# Nanobody designs against a cupin type-2 domain protein

The target was a protein containing a cupin type-2 domain, a fold built around a small β-barrel.

Target sequence: MDQNPVERVTLASLDLGDAARFSAVDVRRITIAPSIHPGAHWHDGPVFGVVESGSVHFRVGDQDEVILRSGDTFFEPGNATITRFDATNEGVTFLAWFPHPTGADPELTMGEFPPQDSTTPTAPRAR

Starting nanobody (VHH): QVQLQESGGGLVQAGGSLRLSCAASGTDFSRLIMGWYRQAPGKERELVAGINTRGRTGYADSVKSRFTISRDNAKNTVYLQMNSLKPEDTAVYYCAAMRPEDFFNFYWGQGTQVTVSS

Co-folded model of the target and the binder:
Amino acid sequence: MDQNPVERVTLASLDLGDAARFSAVDVRRITIAPSIHPGAHWHDGPVFGVVESGSVHFRVGDQDEVILRSGDTFFEPGNATITRFDATNEGVTFLAWFPHPTGADPELTMGEFPPQDSTTPTAPRAR
Amino acid sequence: QVQLQESGGGLVQAGGSLRLSCAASGTDFSRLIMGWYRQAPGKERELVAGINTRGRTGYADSVKSRFTISRDNAKNTVYLQMNSLKPEDTAVYYCAAMRPEDFFNFYWGQGTQVTVSS
């Protein structure tokens, strides 16, 4: 039987907004041990990922929770609460891409994303 | 090896205030993401507040507006100011630290007891 030599499946189409600008990307392989439950957190920029093995409970804000398994992609918007990222009893290993401005390393913060009244971080200095 | 030592726990009446401190040693504190967790008897450890290396913060919904996390990098110390305390805030409070590259691989303190009487 003949096969199509190239198969293409769109797994996600993600809108980052008109103001998104990135000049660097960190790529990490991350393993979370079985049954580790970090709690709510947020990132200062978007995070794109794919699960390589194991599984993780995943929820952004008030959206429906899903279980991500090997081959599943996910998106964590910047400055939005990730309300669940809990490894199952299998643990989870995933790849993650962290786009960011040069000189501003990607960070996570534990807890819910605060109201906009918090002190705004200083923009990178002009040189 | 990162070492964390909490202090400031104790007994307080409802409506009162406490300030917890956590001194860190064994690494460059300015590169640590810091947080506070708590665990009540018979319950799982839960997140209370976090502060990243740039001073940006996050809180659990149950403590918003009542608790404030802060850090003093010159003293290698993170603080939790707890105001308007309620009996349901009774727990052992743990300081937690993580390097940005180590995602969810926490270093933990030994904990300090906070008891809020009605």

The site combined hydrophobic strand residues, including the target's Ile30, Ile32 and Phe98, with loops around its residues 37–44 and 104–116. Numbering is sequential along each chain, with no antibody scheme applied, and residues are the binder's unless assigned to the target. All structures and binding effects here were computed, not measured. Each design was compared with the parent sequence, the best one up to that point.

Design 1. Changing tyrosine 59 to lysine in CDR2 left predicted binding about the same. Both residues made a backbone-to-backbone hydrogen bond with target Glu112. Such a bond does not use the side chain, which probably explains the tolerance. The parent sequence was kept.

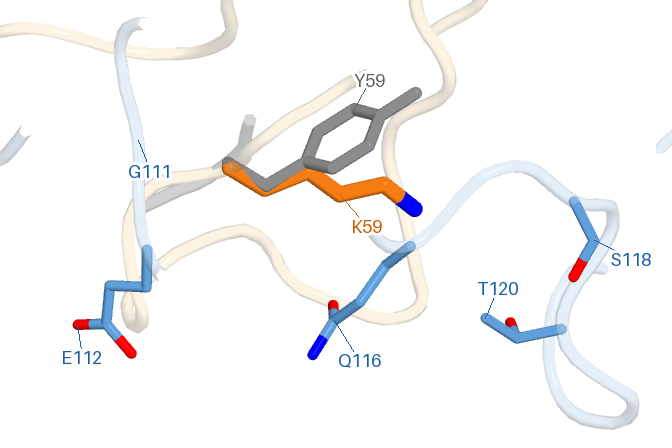
Tyrosine 59 to lysine near target Glu112 and Gln116, with the old side chain gray, the new one orange and target residues blue. Only one of the repeated predictions is pictured each time, with dashes for its possible hydrogen bonds; the description keeps to bonds found in a majority of the models.

Design 2. Arginine 54 to lysine and arginine 56 to serine, both in CDR2, made the modelled binder no more or less sticky. Arg54 had formed salt bridges with target Asp44 and Glu107 and a hydrogen bond to the backbone of target Asp105, while Arg56 had rested on target Trp42. The replacements only grazed the target. New packing by CDR3 may have compensated, but the contacts did not clearly explain the tie. The parent sequence stayed.

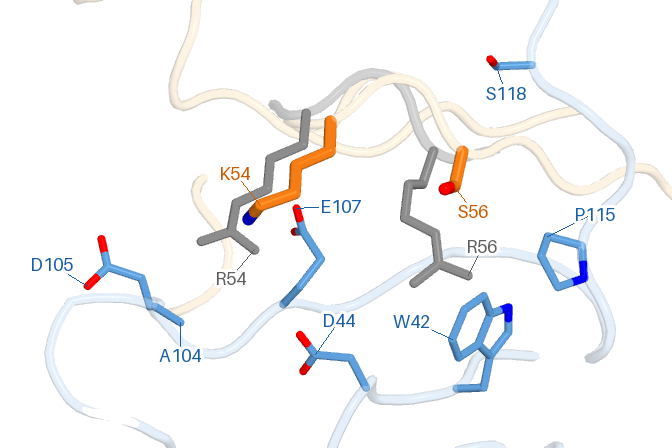
Arginine 54 to lysine and arginine 56 to serine, with target Trp42, Asp44, Asp105 and Glu107.

Design 3. The variant with threonine 57 to asparagine in CDR2 was predicted to associate more readily. Thr57 had made only glancing contact, whereas Asn57 hydrogen-bonded to the backbone of target Gln116. The reach and shape of the amide may have suited this loop, although the bond need not have been the whole explanation. This became the parent sequence.

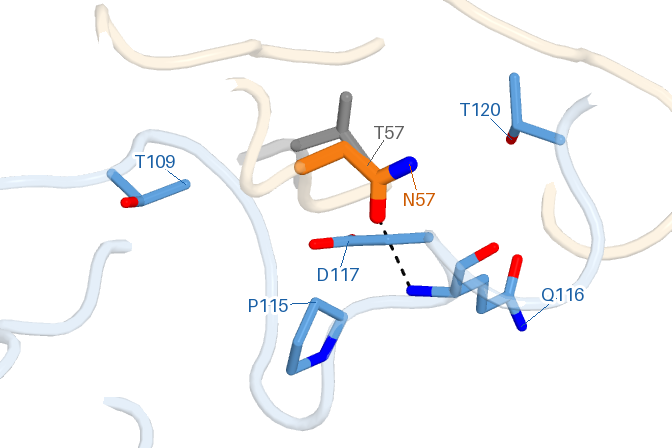
Threonine 57 to asparagine beside target Pro115 and Gln116.

Design 4. For asparagine 52 to lysine in CDR2, the calculation suggested much poorer binding. Asn52 had lain against target Glu107 and hydrogen-bonded to target Thr109. Lys52 bonded to the backbone of target Glu107 instead, and nearby Arg54 lost its salt bridges and its hydrogen bond to target Asp105. The long, charged side chain probably disturbed a closely fitted polar network, despite the acidic surroundings. It was dropped.

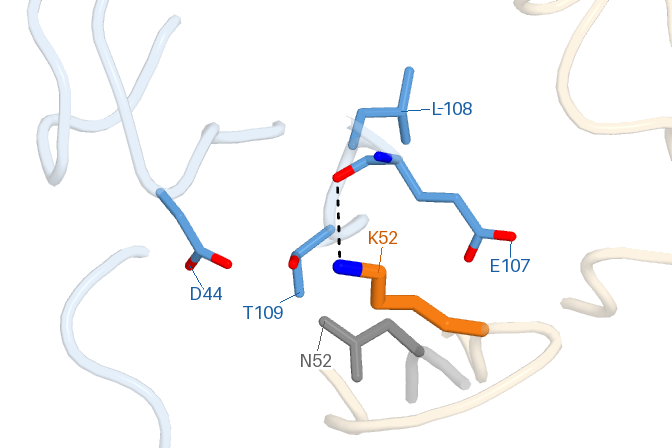
Asparagine 52 to lysine, with target Glu107, Leu108 and Thr109.

Design 5. Glycine 55 to lysine in CDR2, together with phenylalanine 104 to isoleucine in CDR3, rendered the binder less sticky in the model. Position 55 had no lasting contact either way. Phe104 had touched target Pro38, His41 and Leu108, but Ile104 reached only Pro38. Thinner packing was a plausible cause, though losing a flexible glycine could also have mattered. Neither was kept.

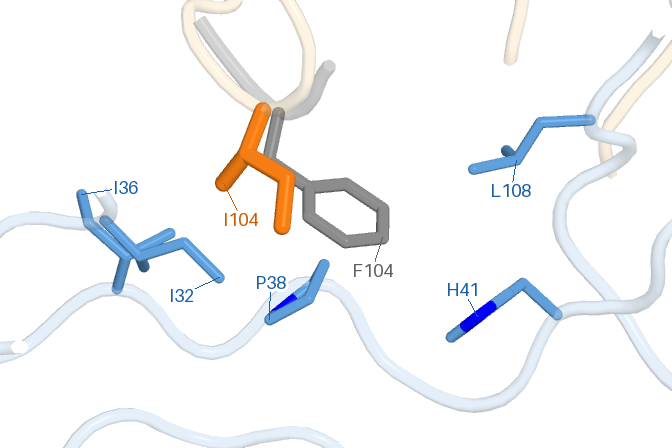
Phenylalanine 104 to isoleucine, with target Pro38, His41 and Leu108.

Design 6. With glycine 50 to histidine in CDR2, the binder was expected to associate far less readily. Gly50 had sat lightly against target Met110, whose backbone it had bonded in the starting design. The variant gave no reliable pose, so its contacts could not be read. There may have been no room for a ring where the chains ran so close. Glycine was retained.

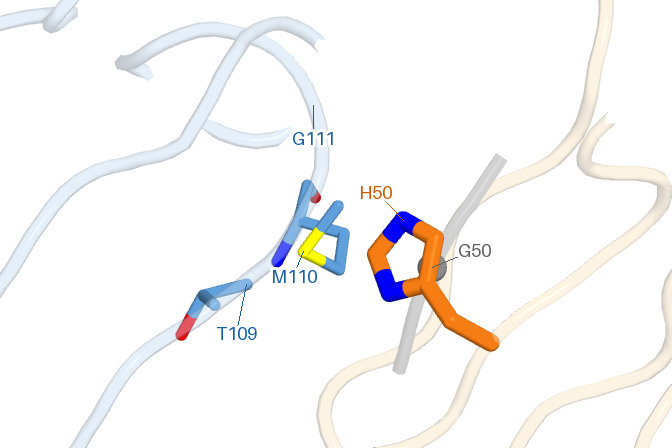
Glycine 50 to histidine near target Thr109, Met110 and Gly111.

Design 7. Modelling asparagine 57 to isoleucine suggested much poorer binding. The side-chain hydrogen bond to target Gln116 gave way to one between backbones, and framework Lys64 lost its salt bridge with target Glu112. A branched hydrocarbon seemed a poor substitute for the amide here, and the parent sequence stood.

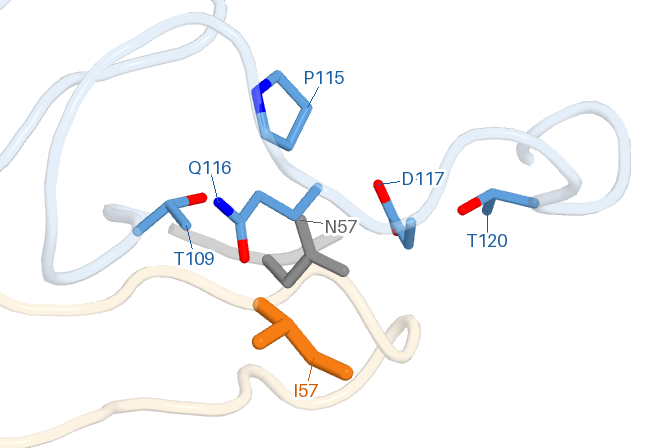
Asparagine 57 to isoleucine beside target Pro115 and Gln116.

Design 8. Methionine 34 to leucine in CDR1 and arginine 56 to glutamine in CDR2 made the binder stickier, by prediction. Met34 had only brushed target Met110, and Leu34 made no persistent contact. Gln56 lay on target Trp42 as arginine had, so that contact needed no charge. Asn57 gained packing against target Pro115, and Lys64 against target Gln116. The loop may have seated better, but neither replacement could be credited alone. Both entered the parent sequence.

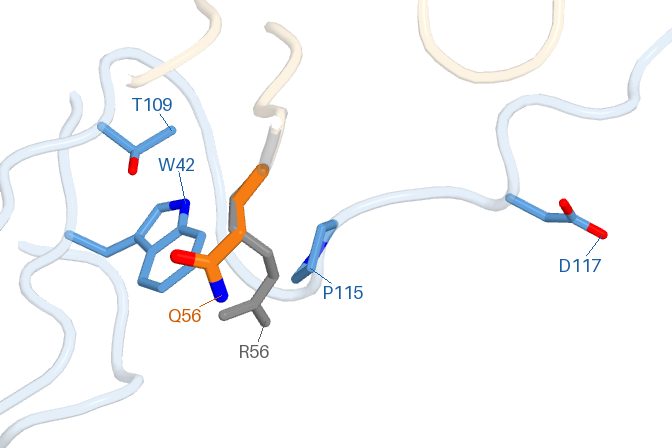
Arginine 56 to glutamine, with target Trp42 and Pro115.

Design 9. The asparagine 57 to serine variant was predicted to associate less readily. Ser57 bonded to target Gln116 only through its backbone and no longer touched target Pro115, while Gly50 lost its backbone bond with target Met110. Serine was polar but perhaps too short to stand in for asparagine. It was not carried forward.

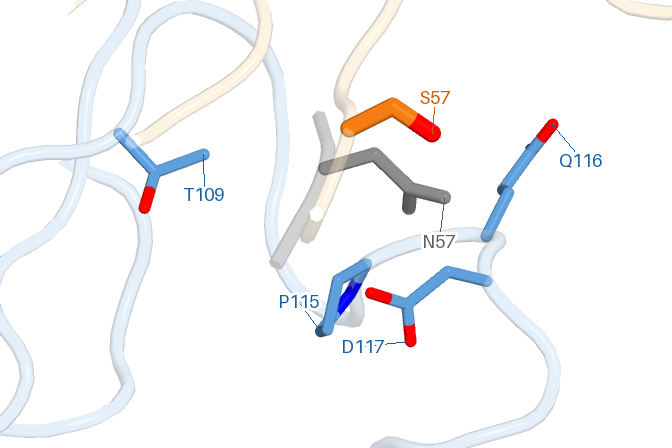
Asparagine 57 to serine, with target Pro115 and Gln116.

Design 10. For methionine 98 to phenylalanine with phenylalanine 106 to glycine, both in CDR3, computation pointed to much poorer binding. Met98 had covered target Leu108, and Phe106 target Met110. Phe98 turned to Met110, Gly106 made no stable contact, and Phe103 came away from target Ile30 and Ile32. Relocating the ring apparently failed to preserve the hydrophobic fit, though either replacement could have been responsible. Both were discarded.

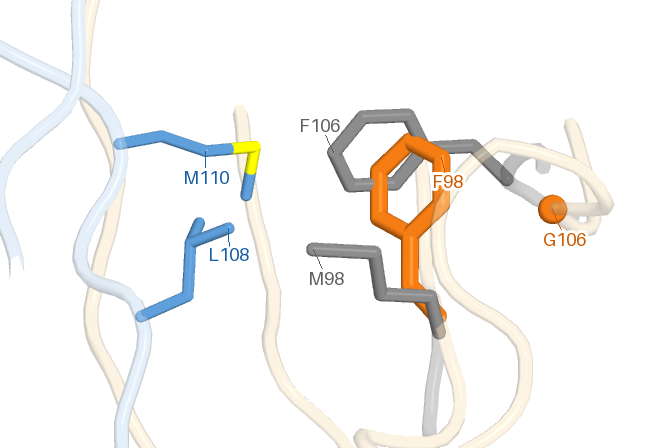
Methionine 98 to phenylalanine and phenylalanine 106 to glycine, with target Leu108 and Met110.

Design 11. Returning asparagine 57 to threonine left the modelled binder far less sticky. Thr57 still hydrogen-bonded to the backbone of target Gln116, so that bond alone could not account for the preference for asparagine. Packing on target Pro115 disappeared, as did that of Lys64 on target Gln116. These small changes hardly explained so large a drop. Asn57 stayed.

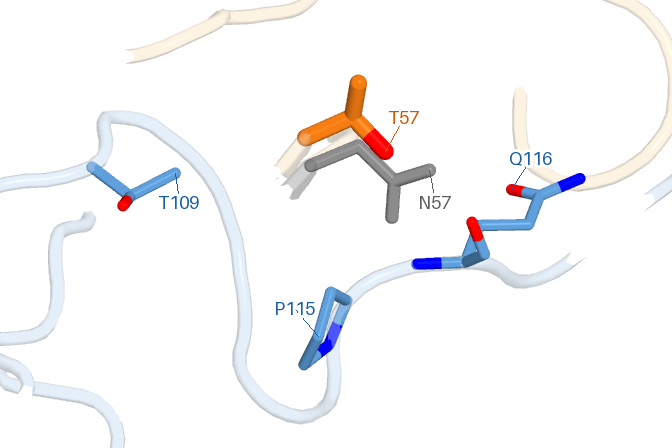
Asparagine 57 to threonine, with target Thr109, Pro115 and Gln116.

Design 12. With threonine 53 to tyrosine and glutamine 56 to tyrosine in CDR2, the binder was expected to associate less readily. Thr53 had hydrogen-bonded to target Glu107 through both backbone and side chain, whereas Tyr53 merely leaned on it. Tyr56 kept the contact with target Trp42 and also touched Glu107. Arg54 lost its links to target Asp44 and Asp105. Added ring packing seemingly did not repay the lost polar bonds, and the pair was dropped.

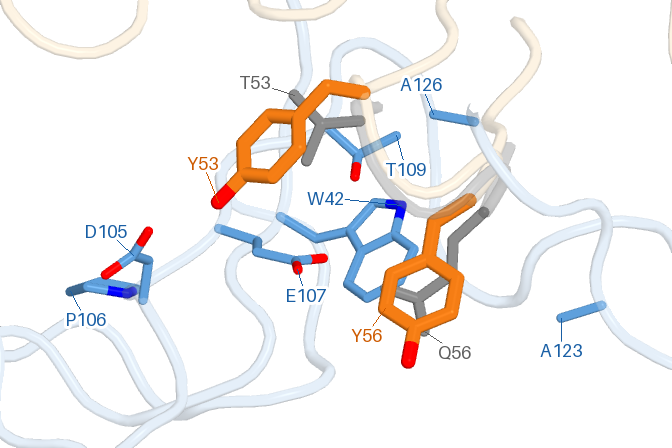
Threonine 53 to tyrosine and glutamine 56 to tyrosine, with target Trp42, Asp105 and Glu107.

Design 13. Modelling arginine 54 to phenylalanine in CDR2 with phenylalanine 104 to methionine in CDR3 suggested poorer binding. Phe54 still touched target Glu107 but made none of arginine's salt bridges or hydrogen bonds. Met104 kept most of the old packing, losing target Ile32. Since design 2 had tolerated losing the salt bridges, the cost may have come from a nonpolar ring among acids, from position 104, or both. The parent sequence was kept.

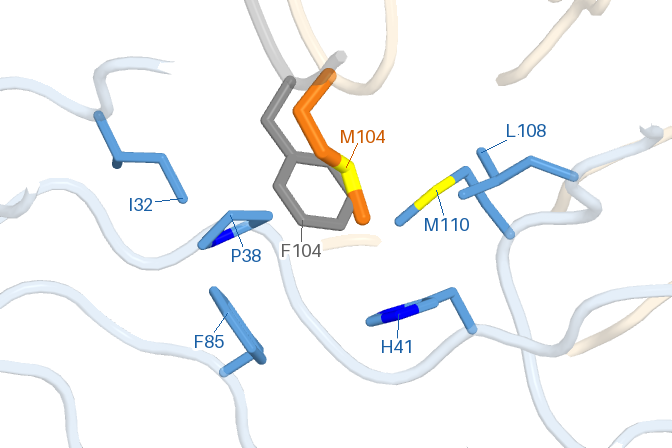
Phenylalanine 104 to methionine, with target Ile32, Pro38, His41, Leu108 and Met110.

Design 14. Asparagine 57 to threonine, paired with phenylalanine 103 to tryptophan in CDR3, reduced predicted stickiness. This time Thr57 lost both the bond to target Gln116 and the packing on target Pro115. Trp103 kept target Ile30, Phe98 and Leu108 but traded Ile32 and Phe94 for His43. Threonine alone had been very unfavorable in design 11, so tryptophan could not be blamed. Neither was adopted.

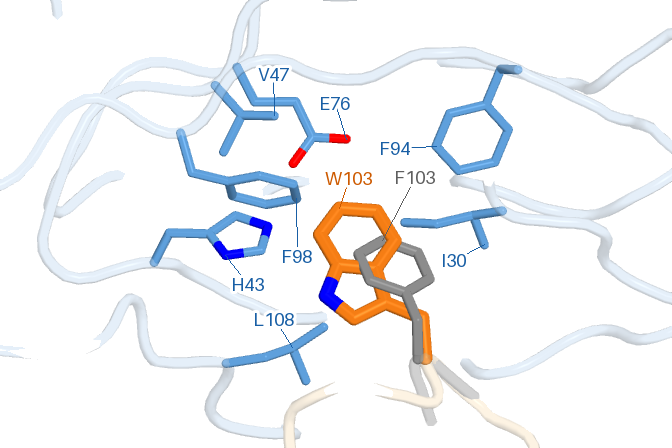
Phenylalanine 103 to tryptophan, with target Ile30, His43, Phe94, Phe98 and Leu108.

Design 15. The variant with isoleucine 33 to methionine in CDR1 and phenylalanine 104 to asparagine in CDR3 was computed to associate less readily. Met33 kept the contact with target Leu108 and added Glu107. Asn104 left the pocket formed by target Ile32, Pro38, His41, Leu108 and Met110, touching target Ile30 and bonding to the backbone of target Thr31 instead. Vacating this largely hydrophobic pocket was the likelier cause, though it was not tested alone. The parent sequence stood.

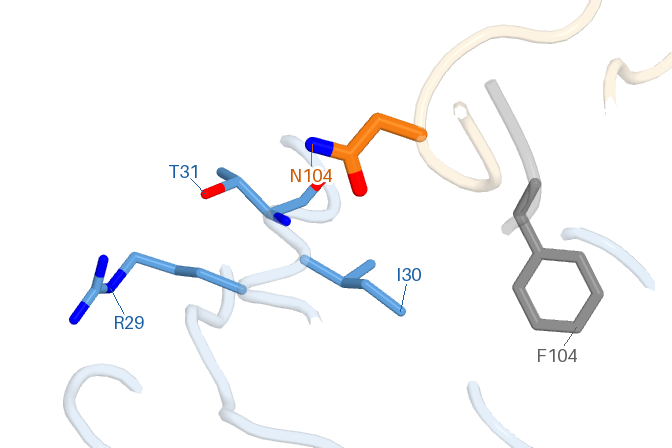
Phenylalanine 104 to asparagine near target Ile30 and Thr31, with the old binder superimposed on the new pose.

Design 16. For isoleucine 33 to valine, the calculation suggested essentially unchanged binding. Ile33 had rested against target Leu108, which the shorter valine only grazed. That contact therefore seemed to contribute little, or was offset by new packing of Asn52 on target Thr109. Isoleucine was retained.

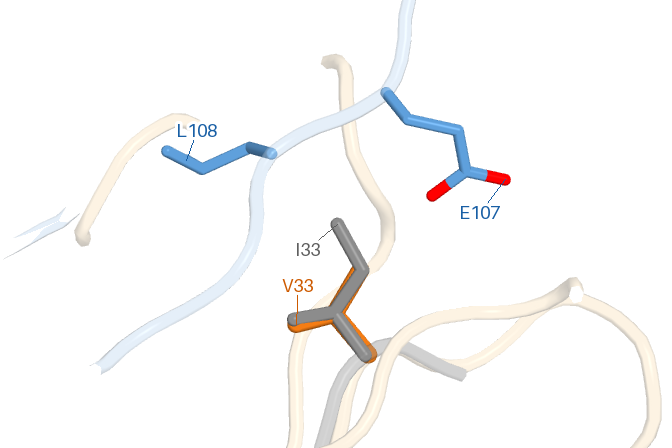
Isoleucine 33 to valine, with target Glu107 and Leu108.

Design 17. Tyrosine 59 to asparagine in CDR2 and phenylalanine 106 to isoleucine in CDR3 left the modelled binder about as sticky as before. Asn59 preserved the backbone bond with target Glu112 and replaced packing on target Gln116 with a hydrogen bond. Ile106 lost contact with target Met110, but framework Tyr37 now packed there, perhaps covering for it. The parent sequence stayed.

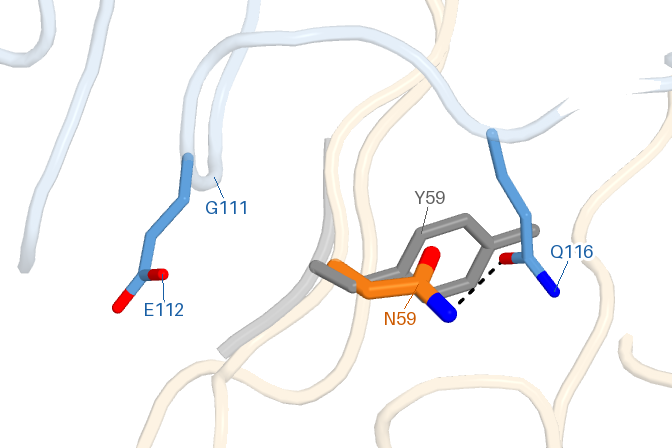
Tyrosine 59 to asparagine, with target Glu112 and Gln116.

Design 18. With glycine 35 to alanine in CDR1 and aspartate 102 to asparagine in CDR3, the binder was predicted to associate more readily. Neither original residue had made a lasting contact. Ala35 packed against target Met110, as Met98 now did too, while Asn102 only brushed target Arg28. The methyl group may have filled a small gap, but removing a negative charge could also have helped on this acidic target. Both were kept.

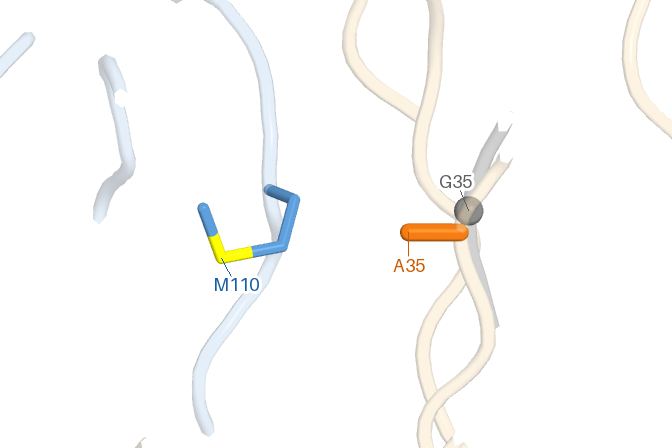
Glycine 35 to alanine beside target Met110.

Design 18 was the best overall, with a confidently modelled interface and far better predicted binding than the starting nanobody. It carried methionine 34 to leucine, glycine 35 to alanine, arginine 56 to glutamine, threonine 57 to asparagine and aspartate 102 to asparagine.

Final sequence: QVQLQESGGGLVQAGGSLRLSCAASGTDFSRLILAWYRQAPGKERELVAGINTRGQNGYADSVKSRFTISRDNAKNTVYLQMNSLKPEDTAVYYCAAMRPENFFNFYWGQGTQVTVSS

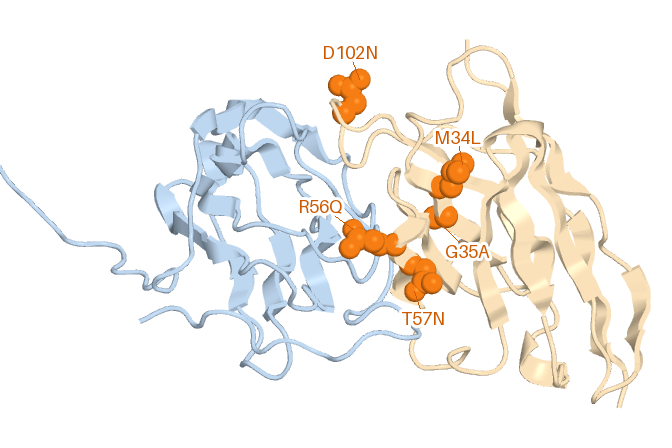
The final complex, with the target pale blue, the binder pale orange and side chains that differ from the start as orange spheres.

The predictions favored hydrophobic cover over target Leu108 and Met110, supplied by Ala35, Leu47, Met98, Phe103, Phe104 and Phe106. Phe104 also reached target Ile32, Pro38 and His41. Every design that replaced it fared worse, although each included a second replacement.

In CDR2, they favored glycine at 50, next to the target backbone, and compact polar residues at 52 and 53 for target Glu107 and Thr109. Asparagine at 57, against target Pro115 and Gln116, was the best-supported preference, outperforming threonine, serine and isoleucine. Arg54 suited the acidic patch, though a design with lysine there held level, and neutral glutamine sufficed at 56 against target Trp42. Position 59, which bonded through its backbone, accepted varied side chains, and position 33 accepted valine.

The clearest things to avoid, by prediction, were bulk at 50, a long charged residue at 52 and loss of the amide at 57. Paired replacements also argued, less directly, against aromatic rings at 53 and 54, giving up the ring at 104, and moving the ring from 106 to 98.